The site on this DUF7674 domain-containing protein from Vibrionales posed a mixed chemical problem. Two helical stretches displayed bulky hydrophobic side chains among polar ones, beside a loop bearing acidic groups, so a binder had to cover nonpolar surface without leaving buried charges unpaired. The binder was an antibody Fv, with each chain numbered sequentially. Nothing was assayed: all structures and all effects on binding were computed predictions.

Target sequence: MFFEEKMKISPSEVLPAFVDIYPDYREHFIKEADYWIDEKGAISVHSLFSIFSSLVVERFLLGEYEKSEELFGFIDLAIKVGDKEVSNAACTCFVENLVNIASTKTDFELSHFWSLLGPLATEFADNYMAENF

Starting design: VH: DVQLQESGPSLVKPSQTLSLTCSVTGDSSTRYIWSWIRKFPGNRLEYMGYVKSPGKQVYNPSLKSRISITRDTSKNQYYLDLNSVTTEDTATYYCANLEVGYWGQGTLVTVSA VL: DIVLTQSPATLSVTPGNSVSLSCRASQSVHTFLHWYQQKSHESPRLLIKYASTLESGIPSRFRGRGRGTRFRLSINSVETEDFGMYFCQQSFSSFKTFGGGTKLEIK

The two are predicted to dock like this:
Amino acid sequence: MFFEEKMKISPSEVLPAFVDIYPDYREHFIKEADYWIDEKGAISVHSLFSIFSSLVVERFLLGEYEKSEELFGFIDLAIKVGDKEVSNAACTCFVENLVNIASTKTDFELSHFWSLLGPLATEFADNYMAENF
Amino acid sequence: DVQLQESGPSLVKPSQTLSLTCSVTGDSSTRYIWSWIRKFPGNRLEYMGYVKSPGKQVYNPSLKSRISITRDTSKNQYYLDLNSVTTEDTATYYCANLEVGYWGQGTLVTVSA
Amino acid sequence: DIVLTQSPATLSVTPGNSVSLSCRASQSVHTFLHWYQQKSHESPRLLIKYASTLESGIPSRFRGRGRGTRFRLSINSVETEDFGMYFCQQSFSSFKTFGGGTKLEIK
Repeated sequence: MFFEEKMKISPSEVLPAFVDIYPDYREHFIKEADYWIDEKGAISVHSLFSIFSSLVVERFLLGEYEKSEELFGFIDLAIKVGDKEVSNAACTCFVENLVNIASTKTDFELSHFWSLLGPLATEFADNYMAENF
Repeated sequence: DVQLQESGPSLVKPSQTLSLTCSVTGDSSTRYIWSWIRKFPGNRLEYMGYVKSPGKQVYNPSLKSRISITRDTSKNQYYLDLNSVTTEDTATYYCANLEVGYWGQGTLVTVSA
Repeated sequence: DIVLTQSPATLSVTPGNSVSLSCRASQSVHTFLHWYQQKSHESPRLLIKYASTLESGIPSRFRGRGRGTRFRLSINSVETEDFGMYFCQQSFSSFKTFGGGTKLEIK
């Protein structure tokens, strides 16, 4: 018996995971393809997470929280077992961006996201707040 | 800049309703949610609540049966009604936004026979 | 409710000395803990937001530290204008709460 040592989430797996959670985002990412994929098929994971974070904030401002557990479960998984690029983007382009965007909304309680975050995202968000807020 | 002014009676008799108005003026003031907070004579601060929109209030549970907070967005005014007051409701009443630290000057309301 | 317990209740200090005020939360508020100063006959004044961020216009002798359930406000070389009440306030819950306050007074 052996432990499965490295199950990495690669950049090509990120967009399918987003769309699996929120199928209605598929058309949005197709429309914005110039921002996250170049002519050679190279994927900008940072652009994927940045676009995704903006869409999620907009959904939450409308009071739409369905599948939040699945969403933040995936973010924690990406932080934990993503390759270096994916893990970094989940922190810096999703969690950080989520906090930054939500903090500009005066009718939204920033701390509400803490009730939704998984443990790894919470640790990152706490450190980010302590260093930047 | 945002300016806040609490107004209303300075003296209310026990069992009456305390009614206060918070008038908010200044640039971008309509983007904030304004809360009511009171300070008792012993320097204790108590968060009373706020209203975001009709049906979207947050009230201090100890006041829930007596408090009503409403707003008139066209006048940018926020109203506090506290029913059935007792001498224990004597306090300085403030309107404020705690996230950006904007506070009115406060108005002392004394509840006395 | 998240209860904030401040200590000491009163702190007597000679100007020029440094002090530290404590705030303890009954459950984690992460970094959503803020510090206010209130002088006699004035409205509360925000000093520190999010545990450690100095509000614009507040002198650098004020410093906040902490995370979770334990927080401190430090004042390095207290000045005569610093005497008054200090309150911690949490914004982690939608129902905000304040500490009971620490009175900073001249020794």

In the starting model, the heavy chain met the target loop at Thr106, Asp107 and Glu109. The light chain also reached Glu109 and covered the target helices and terminal Phe133.

## Trial 1

Binding under light Phe92→Asp was predicted to be severely impaired. In CDR-L3, the phenylalanine had rested against target Trp114 while its backbone hydrogen-bonded to target Ser111. The variant could not be placed reliably, plausibly because a small carboxylate, costly to strip of water, was a poor substitute for a ring.

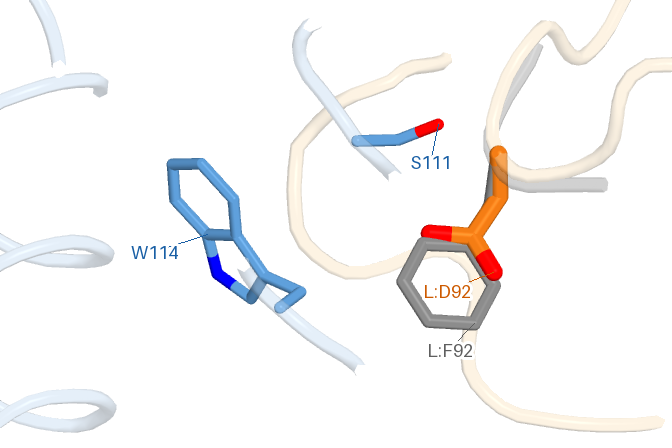
Light Phe92→Asp overlaid on the earlier pose near target Ser111 and Trp114, with the old side chain gray, the new one orange and target residues blue. The close-ups each come from a single predicted structure, whose polar contacts are dashed; some don't hold up in repeat predictions, and the text doesn't count them.

## Trial 2

The predicted affinity of the light His30→Tyr, Thr31→Met variant sank far below the running best. In CDR-L1, His30 had touched target Trp114 and hydrogen-bonded to target Asp126, while Thr31 lay against target Met129. No dependable binding geometry emerged. Both replacements were larger and may have crowded the helices, but their effects were not separated.

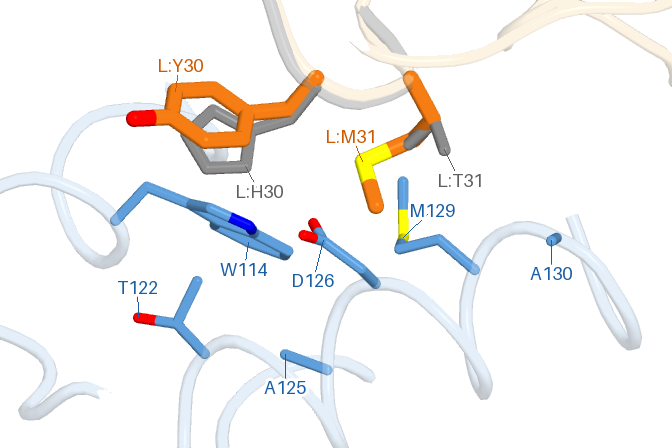
Light His30→Tyr and Thr31→Met overlaid on the earlier pose near target Trp114, Asp126 and Met129.

## Trial 3

Once light Thr53→Arg was introduced, the Fv became a tighter binder in the model, and the mutation was carried forward. This CDR-L2 position still leaned on target Phe133 but lost its hydrogen bond to that residue's backbone. Arginine can lie along an aromatic ring and might suit an acidic target, although the contacts alone did not explain the gain.

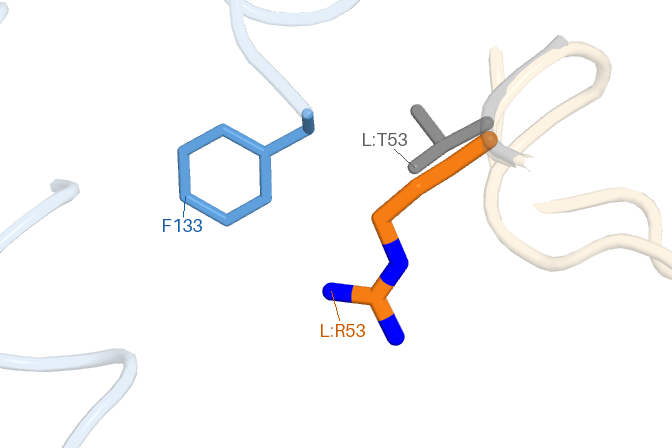
Light Thr53→Arg beside target Phe133.

## Trial 4

What heavy Lys52→Arg with light Phe32→Glu did was reduce predicted binding sharply. Heavy Lys52, in CDR-H2, had hydrogen-bonded to the backbone of target Asp107. Light Phe32, in CDR-L1, had nestled among target Leu110, Ser111, Trp114 and Met129. The variant had no convincing placement. An acid in that largely hydrophobic patch seemed the likelier cause, though neither mutation was tested alone.

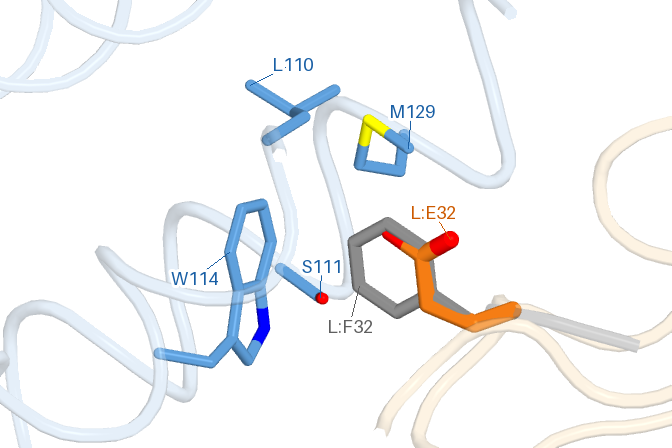
Light Phe32→Glu overlaid on the earlier pose among target Leu110, Ser111, Trp114 and Met129.

## Trial 5

Under light Ser91→Ala, the modelled interface became neither stronger nor weaker, and the running best stood. This CDR-L3 residue hydrogen-bonded to target Ser111 through its backbone both before and after, which suggested that the hydroxyl was dispensable.

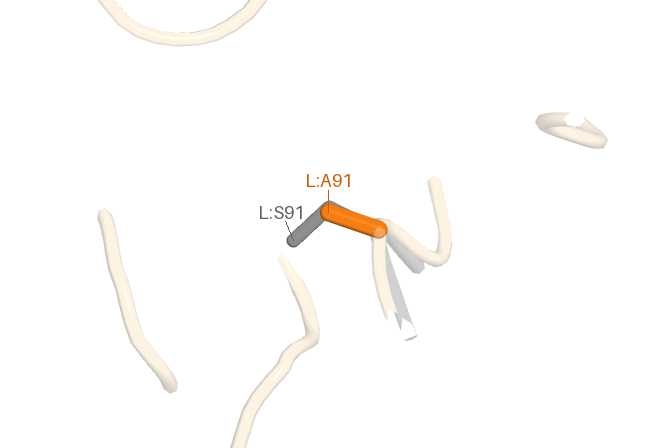
Light Ser91→Ala, with no target residue near enough to be drawn.

## Trial 6

Binding under light Phe32→Leu and Arg53→Met was computed to be greatly impaired, and the model settled on no trustworthy complex. Leucine was hydrophobic but lacked the flat ring that had fitted against target Leu110, Trp114 and Met129. Methionine removed the positive charge beside target Phe133. Either loss could have mattered.

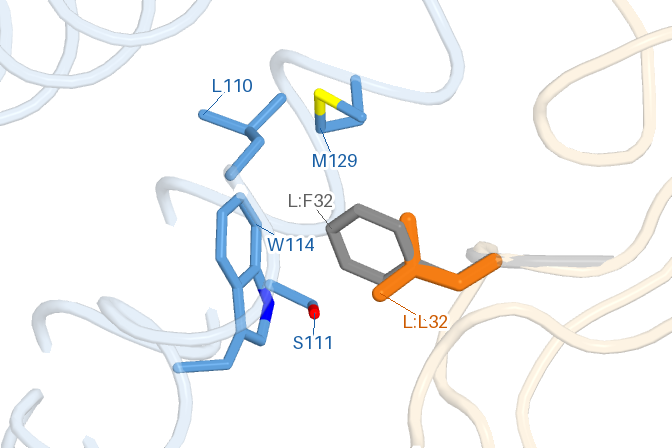
Light Phe32→Leu overlaid on the earlier pose among target Leu110, Ser111, Trp114 and Met129.

## Trial 7

The light Ser91→Ala, Phe92→Val variant's predicted affinity fell below the running best. Ala91 kept its backbone bond to target Ser111, but Val92 only grazed that residue and no longer reached target Trp114. A new hydrogen bond from light Ser52 to the target Phe133 backbone did not compensate. Since Ala91 alone had been neutral, the missing ring was the probable cause.

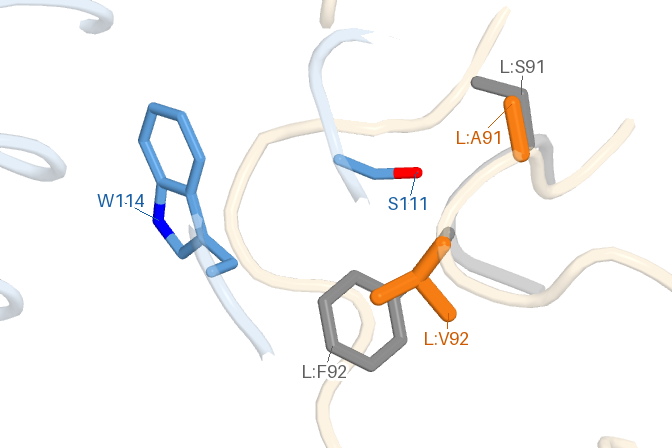
Light Phe92→Val and Ser91→Ala near target Ser111 and Trp114.

## Trial 8

Once light Ser52→Glu and Arg53→Phe were introduced, the Fv became a much weaker predicted binder, with its position left uncertain. Ser52 had brushed target Ala130 and Phe133, and Arg53 had lain against the latter. Together the mutations turned this part of CDR-L2 from positive to negative, which may have been unfavorable near the target's acidic end.

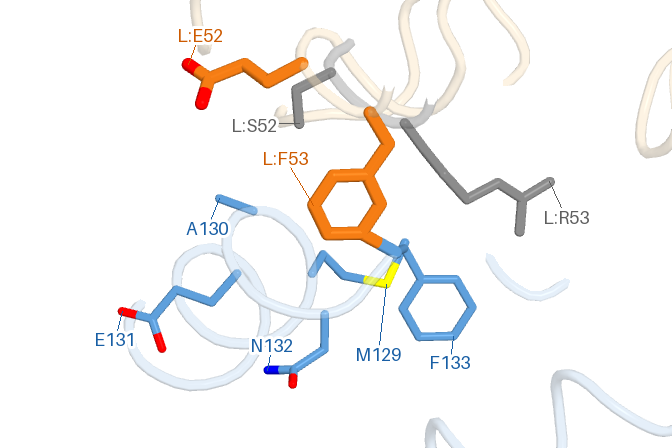
Light Ser52→Glu and Arg53→Phe beside target Met129 through Phe133.

## Trial 9

What heavy Arg31→Tyr did was leave predicted binding essentially as it was, and it was not retained. This CDR-H1 position exchanged a backbone hydrogen bond to target Thr106 for glancing contact with Thr106 and Asp107. Neighboring heavy Tyr32 gained contact with target Asp107, perhaps offsetting the loss.

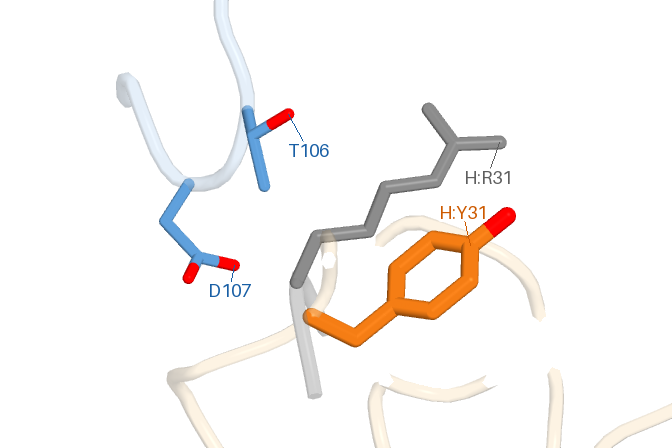
Heavy Arg31→Tyr near target Thr106 and Asp107.

## Trial 10

Under light Thr31→Ser and Ser91→Ala, the modelled interface became stronger, and both mutations entered the running best. Ser31 still touched target Met129, and Ala91 kept the backbone bond to target Ser111. Light Ser52 gained a hydrogen bond to the target Phe133 backbone, while framework residue light Arg67 lost its packing against target Asp126. Ala91 alone had been neutral, implicating the smaller Ser31 or the combination, but the contacts offered no clear mechanism.

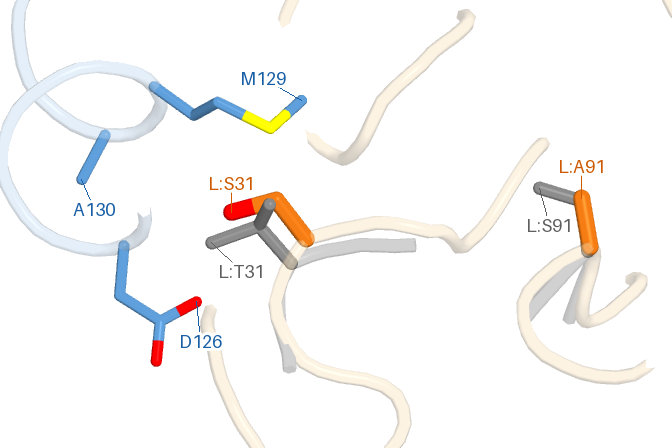
Light Thr31→Ser and Ser91→Ala, with target Asp126, Met129 and Ala130.

## Trial 11

Binding under light Phe32→Leu and Arg53→Lys was predicted to be badly impaired, and no credible arrangement was found. Unlike methionine in trial 6, lysine conserved the charge beside target Phe133. The shared loss of the ring against target Trp114 and Met129 was the simplest explanation, although both variants also lacked Arg53.

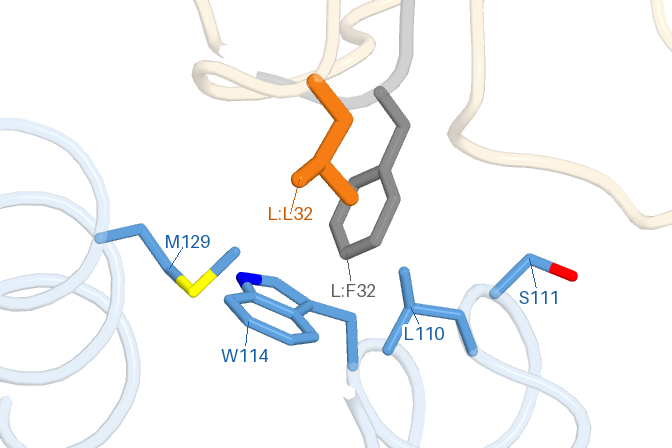
Light Phe32→Leu among target Leu110, Ser111, Trp114 and Met129.

## Trial 12

The light Ser52→Lys variant's computed affinity stayed about level with the running best, so serine remained. A hydrogen bond to the backbone of target Phe133 gave way to one with the backbone of target Ala130, apparently an even trade.

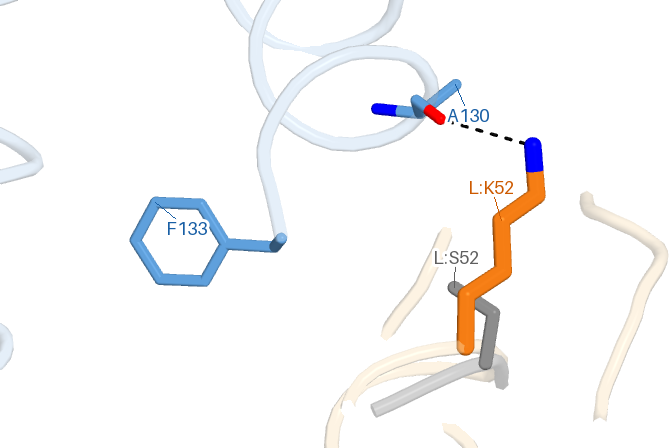
Light Ser52→Lys near target Ala130 and Phe133.

## Trial 13

Once heavy Tyr32→Phe and light Phe92→Asn were introduced, the Fv became a weaker binder in the model. Heavy Phe32 rested on target Thr106 as the tyrosine had. Light Asn92 preserved the backbone bond to target Ser111 but lost contact with target Trp114. That loss echoed trial 7, though the missing tyrosine hydroxyl could also have contributed.

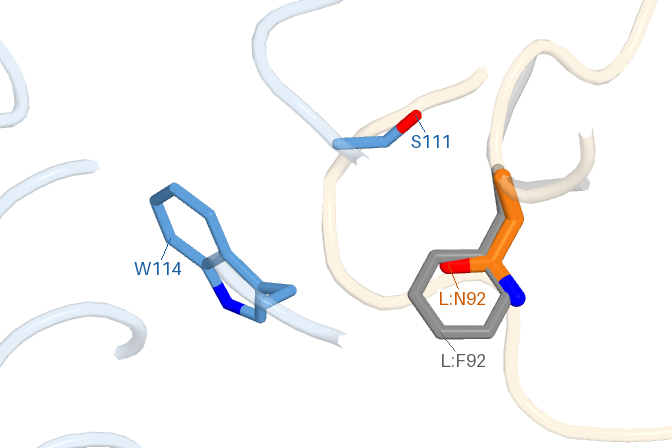
Light Phe92→Asn near target Ser111 and Trp114.

## Trial 14

What light Ser93→His with Lys96→Trp did was cut predicted binding steeply, leaving no reliable pose. Within CDR-L3, Ser93 had made no lasting target contact, whereas Lys96 had formed a salt bridge with target Glu109. A bulky, neutral indole could not supply that pairing, making it the more probable cause.

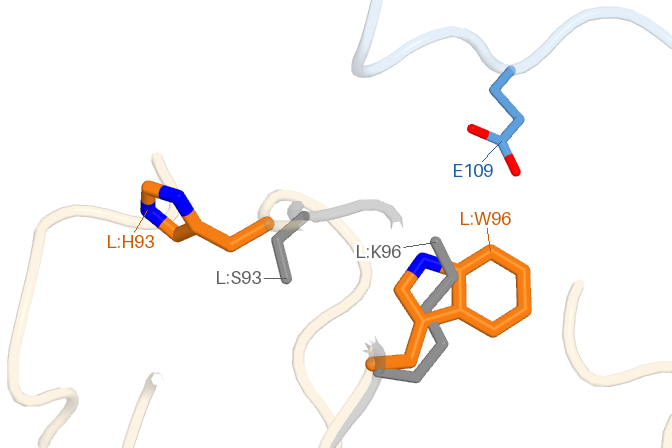
Light Lys96→Trp and Ser93→His, with target Glu109.

## Trial 15

Under heavy Asn97→Trp and Glu99→Asn, the predicted interface became stronger, and both were carried forward. Neither CDR-H3 position had previously held a stable contact. Trp97 now lay against target Thr106 and hydrogen-bonded to its backbone, while Asn99 skimmed target Lys105, Thr106 and Phe108. Heavy Leu98 gained contact with target Glu109, heavy Tyr50 regained its hydrogen bond there, and heavy Ile33 again met target Asp107. The added indole and the removal of negative charge near an acidic loop may both have helped.

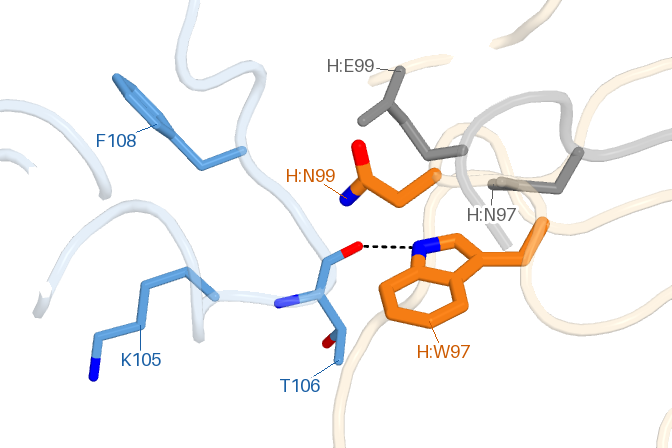
Heavy Asn97→Trp and Glu99→Asn beside target Lys105, Thr106 and Phe108.

## Trial 16

Binding under heavy Asn99→Tyr and light His30→Lys was computed to be heavily impaired, with no well-defined complex. Tyrosine added bulk where asparagine had only brushed the target loop. Lysine might have paired with target Asp126, but lacked the ring with which histidine also met target Trp114. The two effects could not be distinguished.

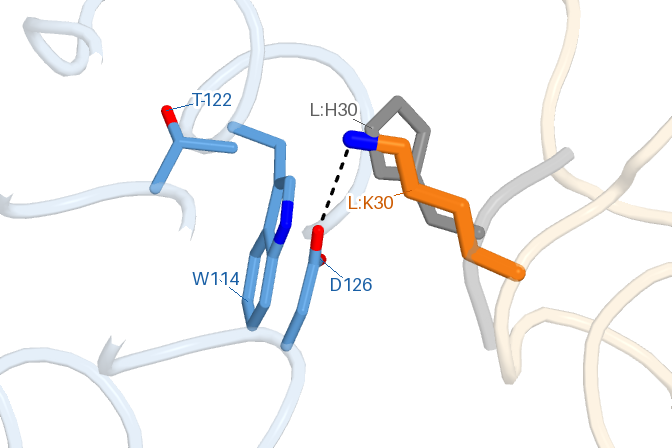
Light His30→Lys near target Trp114, Thr122 and Asp126.

## Trial 17

The heavy Tyr32→Ser, light His30→Asn variant's predicted affinity dropped far below the running best, and its placement was unresolved. Serine removed the ring that had covered target Thr106. Asparagine could still donate a hydrogen bond, but offered less surface to target Trp114. All three replacements of light His30 accompanied large losses, suggesting a need for both its shape and its polarity, although each came with another mutation.

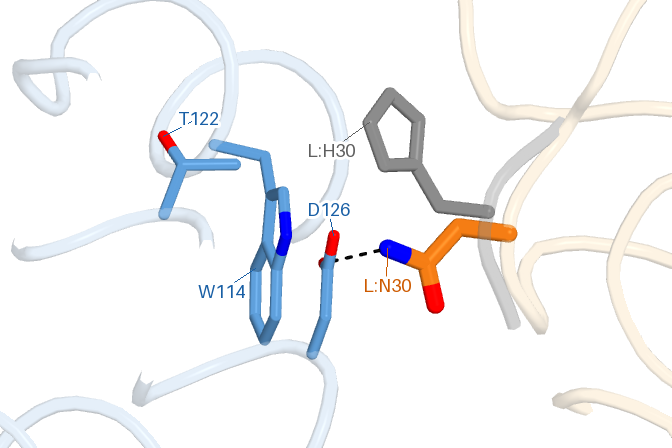
Light His30→Asn near target Trp114, Thr122 and Asp126.

## Final design and site preferences

The best design came from trial 15 and carried light Thr31→Ser, Thr53→Arg and Ser91→Ala with heavy Asn97→Trp and Glu99→Asn. Its interface was modelled with confidence, and it was predicted to bind far better than the start.

Final design: VH: DVQLQESGPSLVKPSQTLSLTCSVTGDSSTRYIWSWIRKFPGNRLEYMGYVKSPGKQVYNPSLKSRISITRDTSKNQYYLDLNSVTTEDTATYYCAWLNVGYWGQGTLVTVSA VL: DIVLTQSPATLSVTPGNSVSLSCRASQSVHSFLHWYQQKSHESPRLLIKYASRLESGIPSRFRGRGRGTRFRLSINSVETEDFGMYFCQQAFSSFKTFGGGTKLEIK

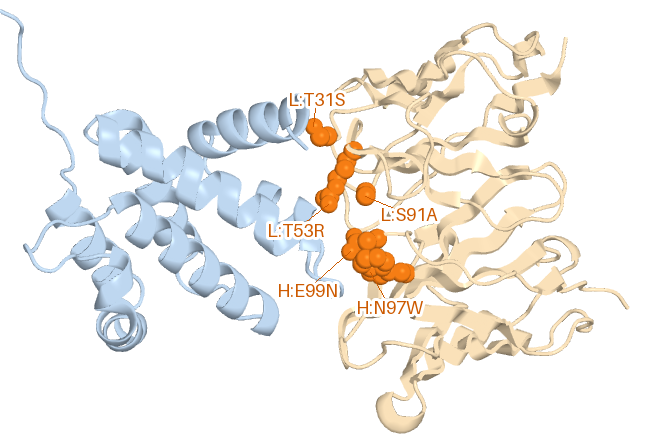
The final complex, with the target pale blue, the binder pale orange and side chains differing from the start as orange spheres.

On the target helices, the predictions favored rings: light Phe32 among Leu110, Trp114 and Met129, light Phe92 against Trp114, and light His30 bridging Trp114 and Asp126. Small side chains suited light positions 31 and 91, and the backbone of light 91 and 92 held target Ser111. Target Phe133 was covered by light Tyr50 and Arg53, while light Arg67 hydrogen-bonded to target Asn127 and the Asp126 backbone.

On the target loop, the predictions favored positive and hydrogen-bonding partners for Glu109, supplied by light Lys96, heavy Lys52 and heavy Tyr50. They also favored aromatic cover for Thr106 from heavy Tyr32 and Trp97, with neutral Asn99 alongside. Heavy 31 tolerated tyrosine, and light 52 tolerated lysine.

With the caveat that most losses came from paired mutations, the predictions argued against removing the rings around target Trp114, even for aliphatic side chains, against introducing acids there or near target Phe133, and against giving up the light Lys96 salt bridge to target Glu109.